# A nanobody against a tail fiber assembly protein

A histidine sits on an exposed strand of the target, a tail fiber assembly protein, just after a phenylalanine and a tyrosine. An acidic loop follows it, and a helix forms the other side of the site.

Target sequence: MAIYFKDGFYHDDFGGFVPKGAVEISEEKYVELLEGQAKGKQIIGDSTGNPVLVEPQPSPAHELKEGEWIISPSKLTALLNEQRAAVWEKIKQNGTIIYAVACM

Starting nanobody: QVQLQESGGGLVQPGGSLRLSCAASGSTFIVFYMGWYRQDPGKGRELVALITSKGREIYAGSVKGRFTISRDNAKNTVYLEMSSLKPEDTAVYYCNAVVSRRGYPSSPFWGQGTQVTVSS

A model of the two together, with the target as the first chain:
């Protein structure tokens, strides 16, 4: 039995289905990946298609770049706009009109 | 549609023994890996023992020499014989099975967990 990775894991014993371009990995590597996933890490493909463990996404404003989570300015802006909209909807739901600019 | 049925957890004194079992059932599938993980309070879930379809046994260092994993492939059942139990072994123990179904990537399935408490 061999183990393959391409956006998921495949074993060649069941019907012989392995997607084209999948990368073969050892059982030792597979167990390492399972241990990391059980501890909350994520499995992604690196630039050669090999599976690697990364920390889970720290926030919705983070994007993964070359194995590192970095803040995306556009995602941060989108997150802040969502938070403003959510606050505004909560104010409308309560029937309260806010004249916040009156104190500027 | 794979279901995992765990049994054998409970309260035991230090130095005591327990045997956990877990059976995988459901419609057509092949079980590649079966094993046990545990979750300590305040920590993530960690591997305790794993047994592959070829019978290779893998243990966490903290349980090596005290725990024994085995499987019955005909029954899709995994066992964990735990001996020389310590208070540090207190945790919820989760059965895990990695299965394959025709036309799908292999998937891990988890039991609901069984409590093991080692207390004097």
């Amino acid at each position: 039995m061999a183990i393959y990775f391409k956006d998921g894991f495949y074993h060649d014993d069941f019907g012989g289905f392995v997607p084209k371009g999948a990368v073969e990995i050892s059982e030792e590597k597979y167990v390492e990946l399972l241990e990391g996933q059980a501890k909350g890490k994520q499995i992604i493909g690196d630039s050669t298609g090999n599976p690697v463990l990364v920390e889970p996404q720290p926030s919705p404003a983070h994007e993964l770049k070359e194995g590192e989570w970095i803040i995306s300015p556009s995602k941060l802006t989108a997150l802040l706009n969502e938070q403003r909209a959510a606050v505004w909807e909560k104010i409308k739901q309560n029937g309260t009109i806010i004249y916040a600019v009156a104190c500027m | 549609q794979v279901q995992l049925q765990e049994s054998g957890g409970g309260l035991v004194q230090p130095g005591g023994s327990l045997r956990l079992s877990c059976a995988a059932s459901g419609s057509t599938f092949i079980v590649f890996y079966m094993g046990w993980y545990r979750q300590d309070p305040g920590k993530g879930r960690e591997l305790v023992a794993l047994i592959t379809s070829k019978g290779r046994e893998i243990y966490a260092g903290s349980v090596k020499g005290r725990f024994t994993i085995s499987r019955d492939n005909a029954k899709n059942t995994v066992y964990l014989e735990m001996s020389s139990l310590k208070p540090e072994d207190t945790a919820v123990y989760y059965c895990n099975a990695v299965v394959s179904r025709r036309g799908y990537p292999s998937s891990p399935f988890w039991g609901q967990g069984t409590q093991v408490t080692v207390s004097s």

All structures and effects described here come from computation, and none has been measured in an experiment. Residues are numbered sequentially along each chain, without an antibody scheme.

Initially, the binder's CDR3 lies along the target strand from F9 to that histidine, H11. CDR1 reaches both loop and helix, while CDR2 and the framework meet the helix between target E27 and A38. Each step modifies the parent, the best design so far, and its changes are carried forward only if they improve on it.

## The CDR3 tip and CDR2

Step 1 makes Y104G, removing a CDR3 ring that only grazes target Y10. The calculation favors the change, and it is kept. Glycine grazes Y10 too, so the contacts do not explain the gain.

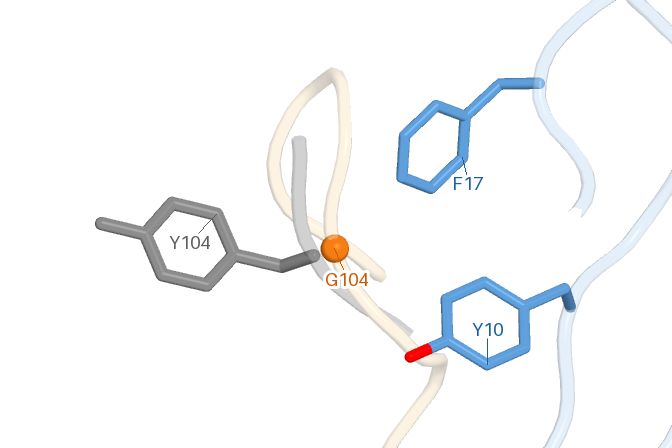
Y104G near target Y10 and F17, with the old side chain in gray, the new in orange and target residues in blue. Dashes in these pictures mark polar contacts in a single prediction; only those that persist from model to model count as bonds in the text.

Step 2, T52R+I58L, alters CDR2 residues in slight contact with target E27 and V31, respectively. The pair comes out ahead in the prediction and joins the parent. R52 forms salt bridges with target D13 and E27, and L58 rests against V31. Positive charge between the acidic loop and helix plausibly helps, though the leucine may also contribute.

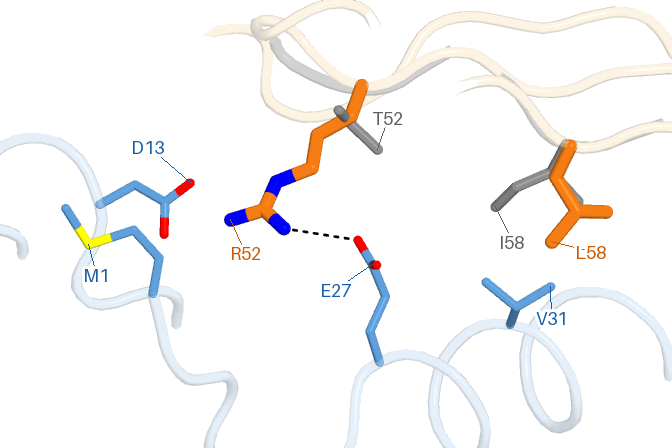
T52R+I58L with target M1, D13, E27 and V31.

## Around the histidine

In step 3, Y33E+S106T replaces a CDR1 tyrosine that hydrogen-bonds to target E27 and lies against Y30, and a CDR3 serine that bonds to target H11 and the F9 backbone. The predicted effect is strongly negative, and the binder can no longer be placed reliably. Glutamate may repel E27, or branched threonine may crowd the strand.

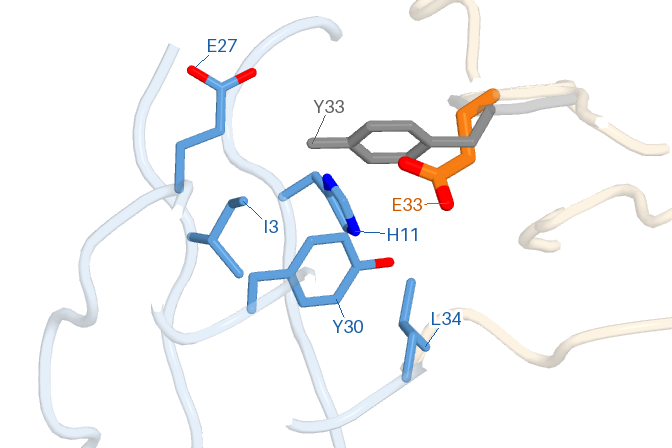
Y33E among target H11, E27 and Y30.

Step 4, R56S+S106P, changes the same serine and a CDR2 arginine that brushes target E27. It is predicted to be severely damaging, and no dependable complex emerges. Proline lacks the amide hydrogen used in strand pairing, a likely cause, although R56S is not tested separately.

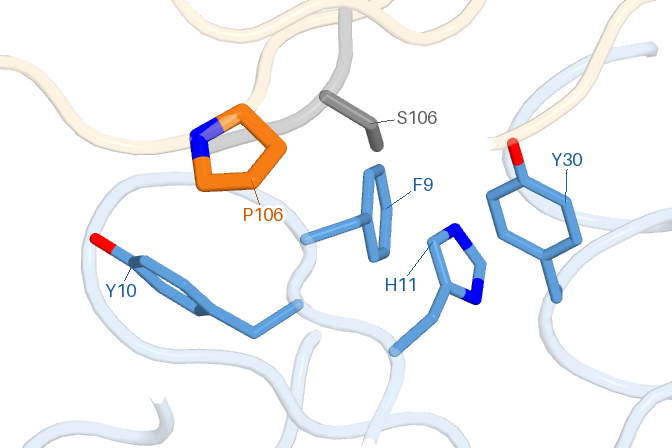
S106P beside target F9, Y10 and H11.

Step 5 is F32G alone, removing a CDR1 ring that covers target H11, D13 and F14. The design comes out behind in the prediction. Only a faint contact with F14 survives, suggesting that this surface needs a side chain against it.

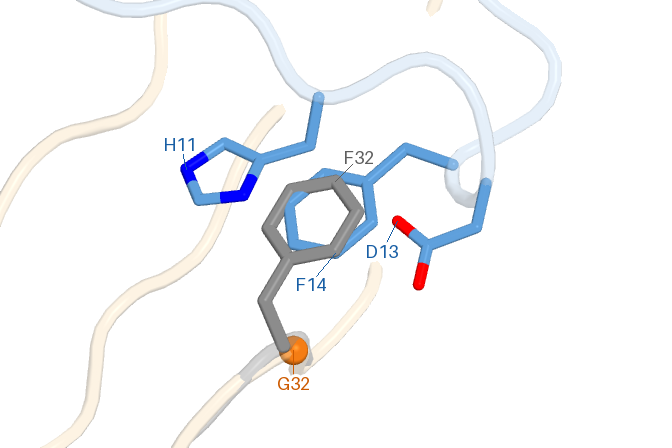
F32G with target H11, D13 and F14.

Step 6, F32Y+R56Y, puts tyrosine in place of that ring and of the arginine near target E27. The pair is predicted to be harmless but no better, so the parent stands. Y32 preserves the phenylalanine's contacts, as expected of a similar ring, while Y56 merely skims the helix.

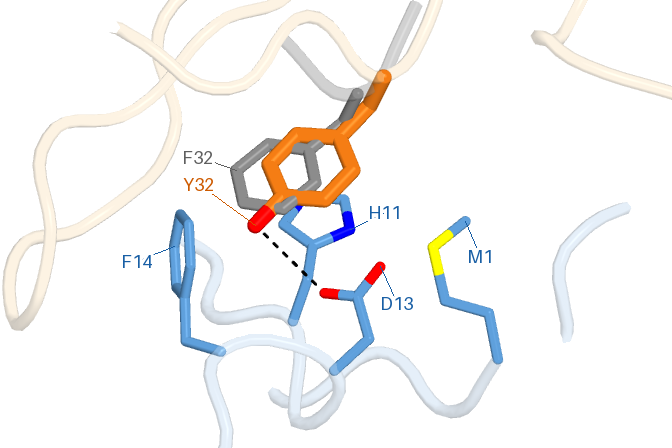
F32Y with target M1, H11, D13 and F14.

## The strand and the helix end

Step 7 introduces G103R+P105D in CDR3, where the glycine lightly touches target Y10 and F17 and the proline lies against Y10. The calculation strongly disfavors it and finds no reliable arrangement of the chains. Replacing either glycine or proline could reshape the loop, and aspartate is a poor partner for an aromatic face.

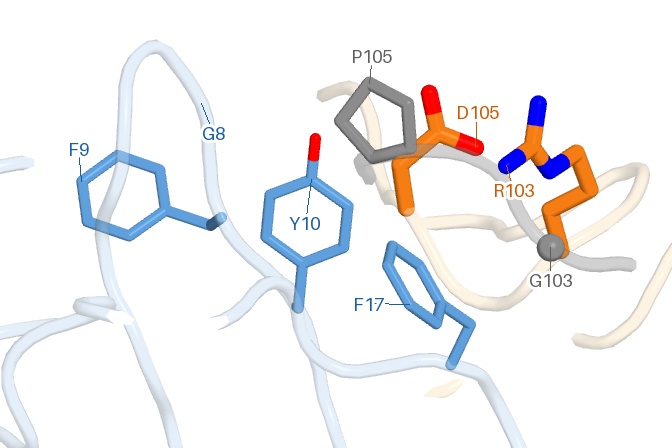
G103R+P105D near target G8, Y10 and F17.

Step 8, Y33L+P108R, exchanges the tyrosine on target E27 and Y30 and a CDR3 proline that just reaches target Q37. The result is predicted to be harmful. R108 gains hydrogen bonds to Q37 and the target L34 backbone, but L33 loses E27 and scarcely meets Y30, a loss that probably outweighs the gain.

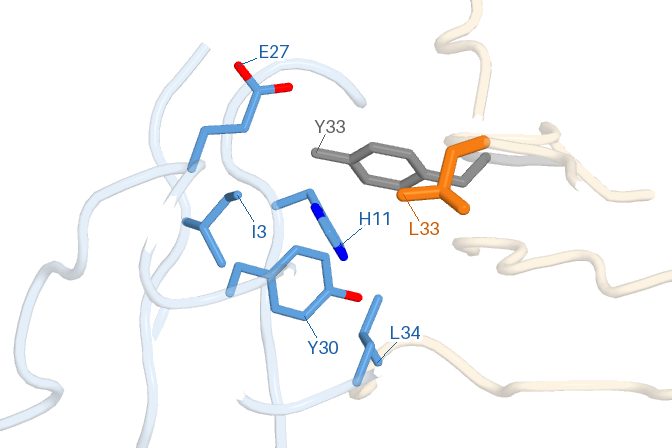
Y33L among target E27, Y30 and L34.

Step 9 makes only P105N, at the proline resting on target Y10. It falls far behind in the prediction. Yet asparagine contacts target G8 and Y10 and bonds to the F9 backbone, so the contacts do not account for the drop. Proline's rigidity may hold CDR3 in shape for strand pairing, which would also fit step 7.

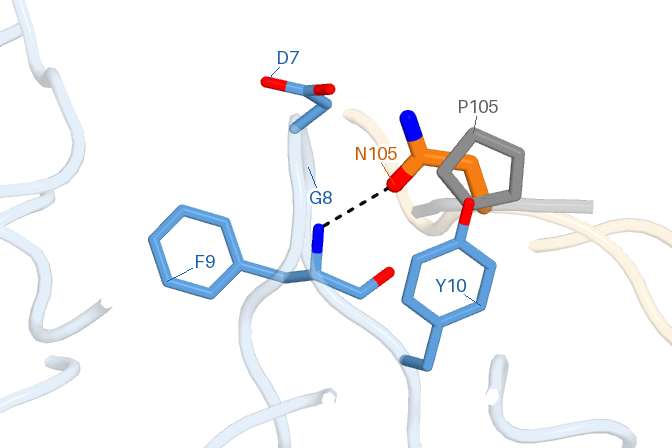
P105N beside target G8, F9 and Y10.

Step 10, F32L+S106D, replaces the ring over target H11, D13 and F14 and the serine on the strand. The predicted effect is negative. D106 still pairs backbones with target F9 and bonds to H11, but lacks serine's additional bond to the F9 backbone, while L32 loses D13. Either loss could be responsible.

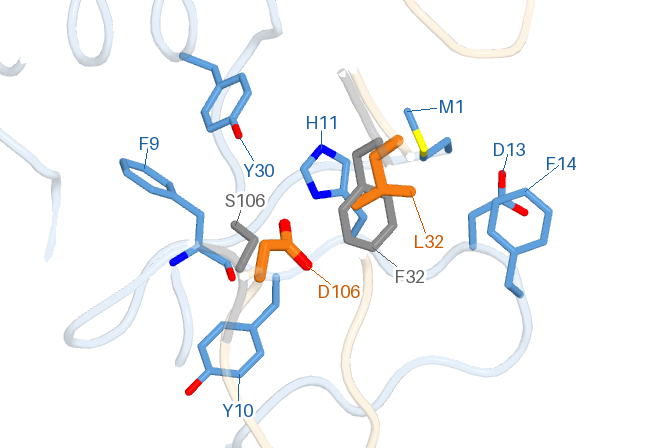
F32L+S106D with target F9, H11, D13 and F14.

## The acidic loop and adjoining strand

Step 11 combines S53R+P108G, at residues in marginal contact with target F14 and Q37, respectively. It is predicted to be tolerated, without a gain, and is not kept. R53 only brushes target D13 and G108 has no lasting contact, so little appears to be at stake.

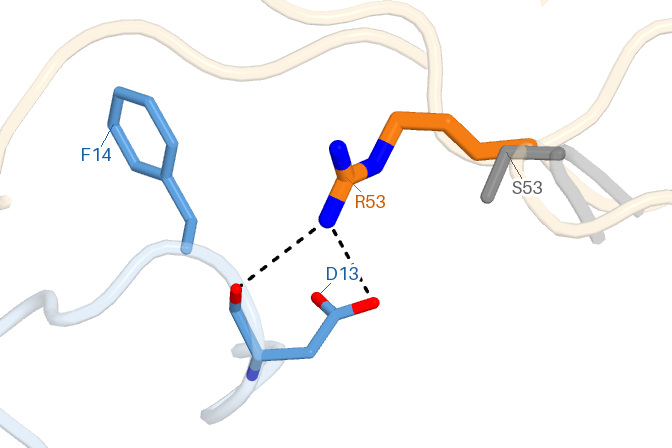
S53R near target D13 and F14.

Step 12, V98P+S106M, alters a CDR3 valine lightly touching target H11, Y30 and L34, along with the strand-bound serine. The pair is predicted to be very harmful, leaving the binder's placement uncertain. Proline may distort the base of CDR3, and methionine has no hydroxyl to offer the target backbone.

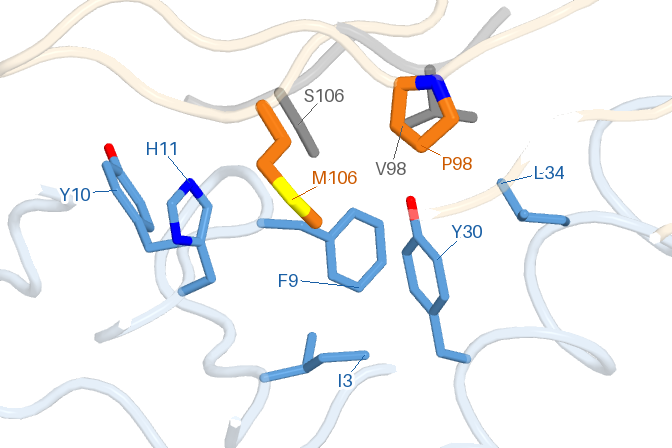
V98P+S106M with target F9, H11, Y30 and L34.

Step 13, F32P+S100Q, changes the ring over target H11, D13 and F14 and a CDR3 serine with no stable partner. It is predicted to be advantageous and becomes the parent. Q100 hydrogen-bonds to the side chain of target H11 and the backbones of H11 and F17. P32 retains H11 and D13, unlike glycine, and binder Y33 gains contact with target I3 and H11. Glutamine's longer reach is a plausible explanation, but neither change is isolated.

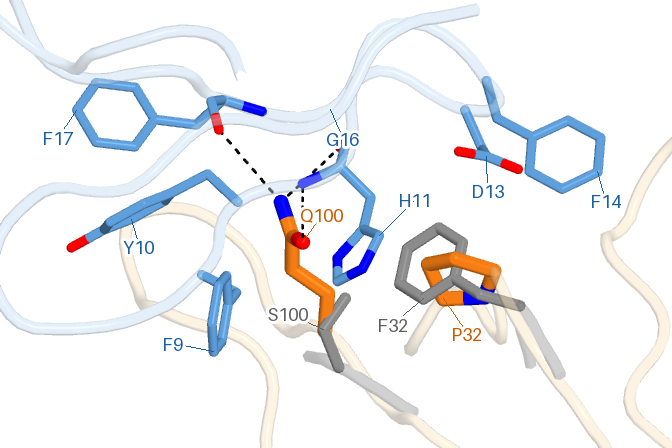
F32P+S100Q with target H11, D13, F14 and F17.

Step 14 makes Y33H+S106Q, where the tyrosine now meets target I3, H11, E27 and Y30 and the serine bonds to the F9 backbone. The calculation heavily disfavors the pair. Both new residues hydrogen-bond to target Y30, but H33 gives up tyrosine's other partners, and Q106 loses serine's additional bond to F9. The new bonds apparently cannot compensate.

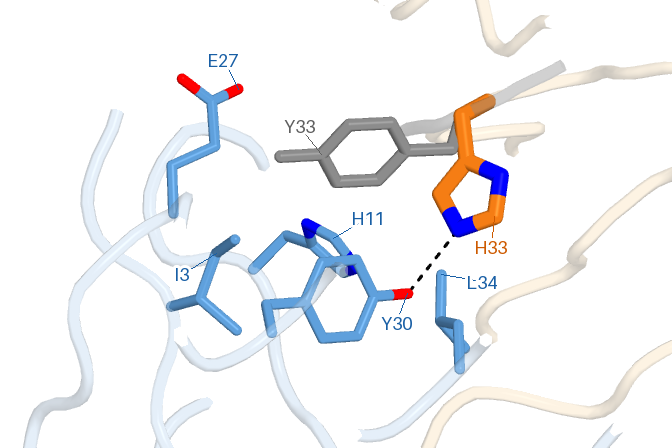
Y33H among target I3, H11, E27 and Y30.

Step 15, V98I+Q100A, enlarges the valine grazing target H11 and Y30 and shortens the glutamine bonded to H11 and F17. It comes out level in the prediction, so the parent remains. A100 loses those bonds and I98 touches the target only lightly. The contacts leave the tie unexplained, which cautions against crediting step 13 to glutamine alone.

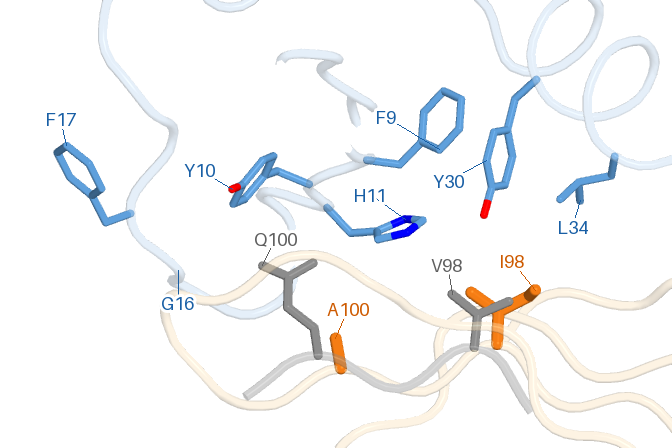
V98I+Q100A with target H11, F17, Y30 and L34.

## Along the helix

Step 16, R101Y+P108Q, replaces CDR3 residues that have no persistent target contact in the parent. The predicted effect is positive, and both changes are retained. Q108 hydrogen-bonds to target Q37, while Y101 still lacks a partner. Pairing of the amide side chains may explain the gain, though an indirect effect of Y101 is possible.

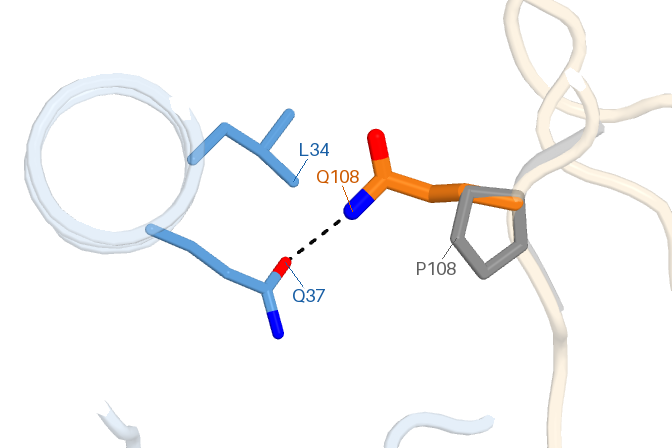
P108Q beside target L34 and Q37.

Step 17, L58I, restores the original CDR2 residue where leucine now leans on target E27. The calculation is indifferent, and leucine stays. Isoleucine contacts both E27 and target V31, suggesting that either aliphatic shape fits.

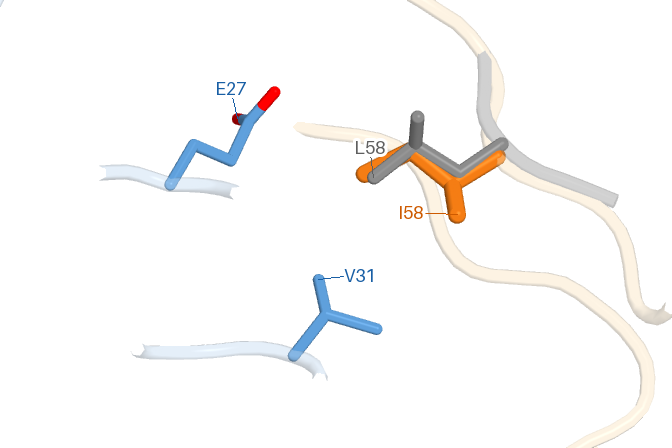
L58I with target E27 and V31.

## The whole interface

The best design comes from step 16 and carries F32P+T52R+I58L+S100Q+R101Y+Y104G+P108Q. It is far ahead of the start in the prediction, although its modelled interface is only moderately certain.

Final nanobody: QVQLQESGGGLVQPGGSLRLSCAASGSTFIVPYMGWYRQDPGKGRELVALIRSKGRELYAGSVKGRFTISRDNAKNTVYLEMSSLKPEDTAVYYCNAVVQYRGGPSSQFWGQGTQVTVSS

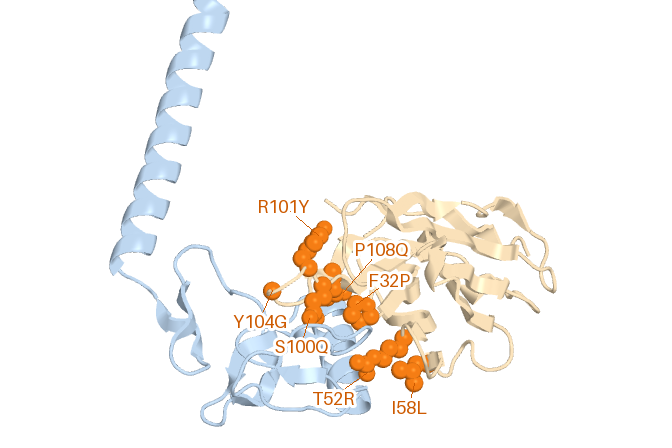
The final complex, with the target in pale blue, the binder in pale orange and side chains that differ from the start as orange spheres.

The predictions favor a binder that pairs with the target strand through a rigid P105 against Y10 and a small, hydroxyl-bearing S106 at the F9 backbone. They also favor tyrosine at binder position 33, spanning target I3, H11, E27 and Y30. Every design replacing one of these residues falls behind, although only P105 is changed alone.

Around this core, the calculation prefers glycine at binder position 104 and a ring at 32, proline or aromatic, covering target H11 and D13. Paired changes support arginine at 52 facing the acidic loop and glutamine at 108 reaching target Q37. Position 58 accepts leucine or isoleucine, and glutamine at 100 appears optional. The predictions argue against glycine at 32, and against trading Y33, P105 or S106 for acidic residues or for side chains that merely add hydrogen bonds.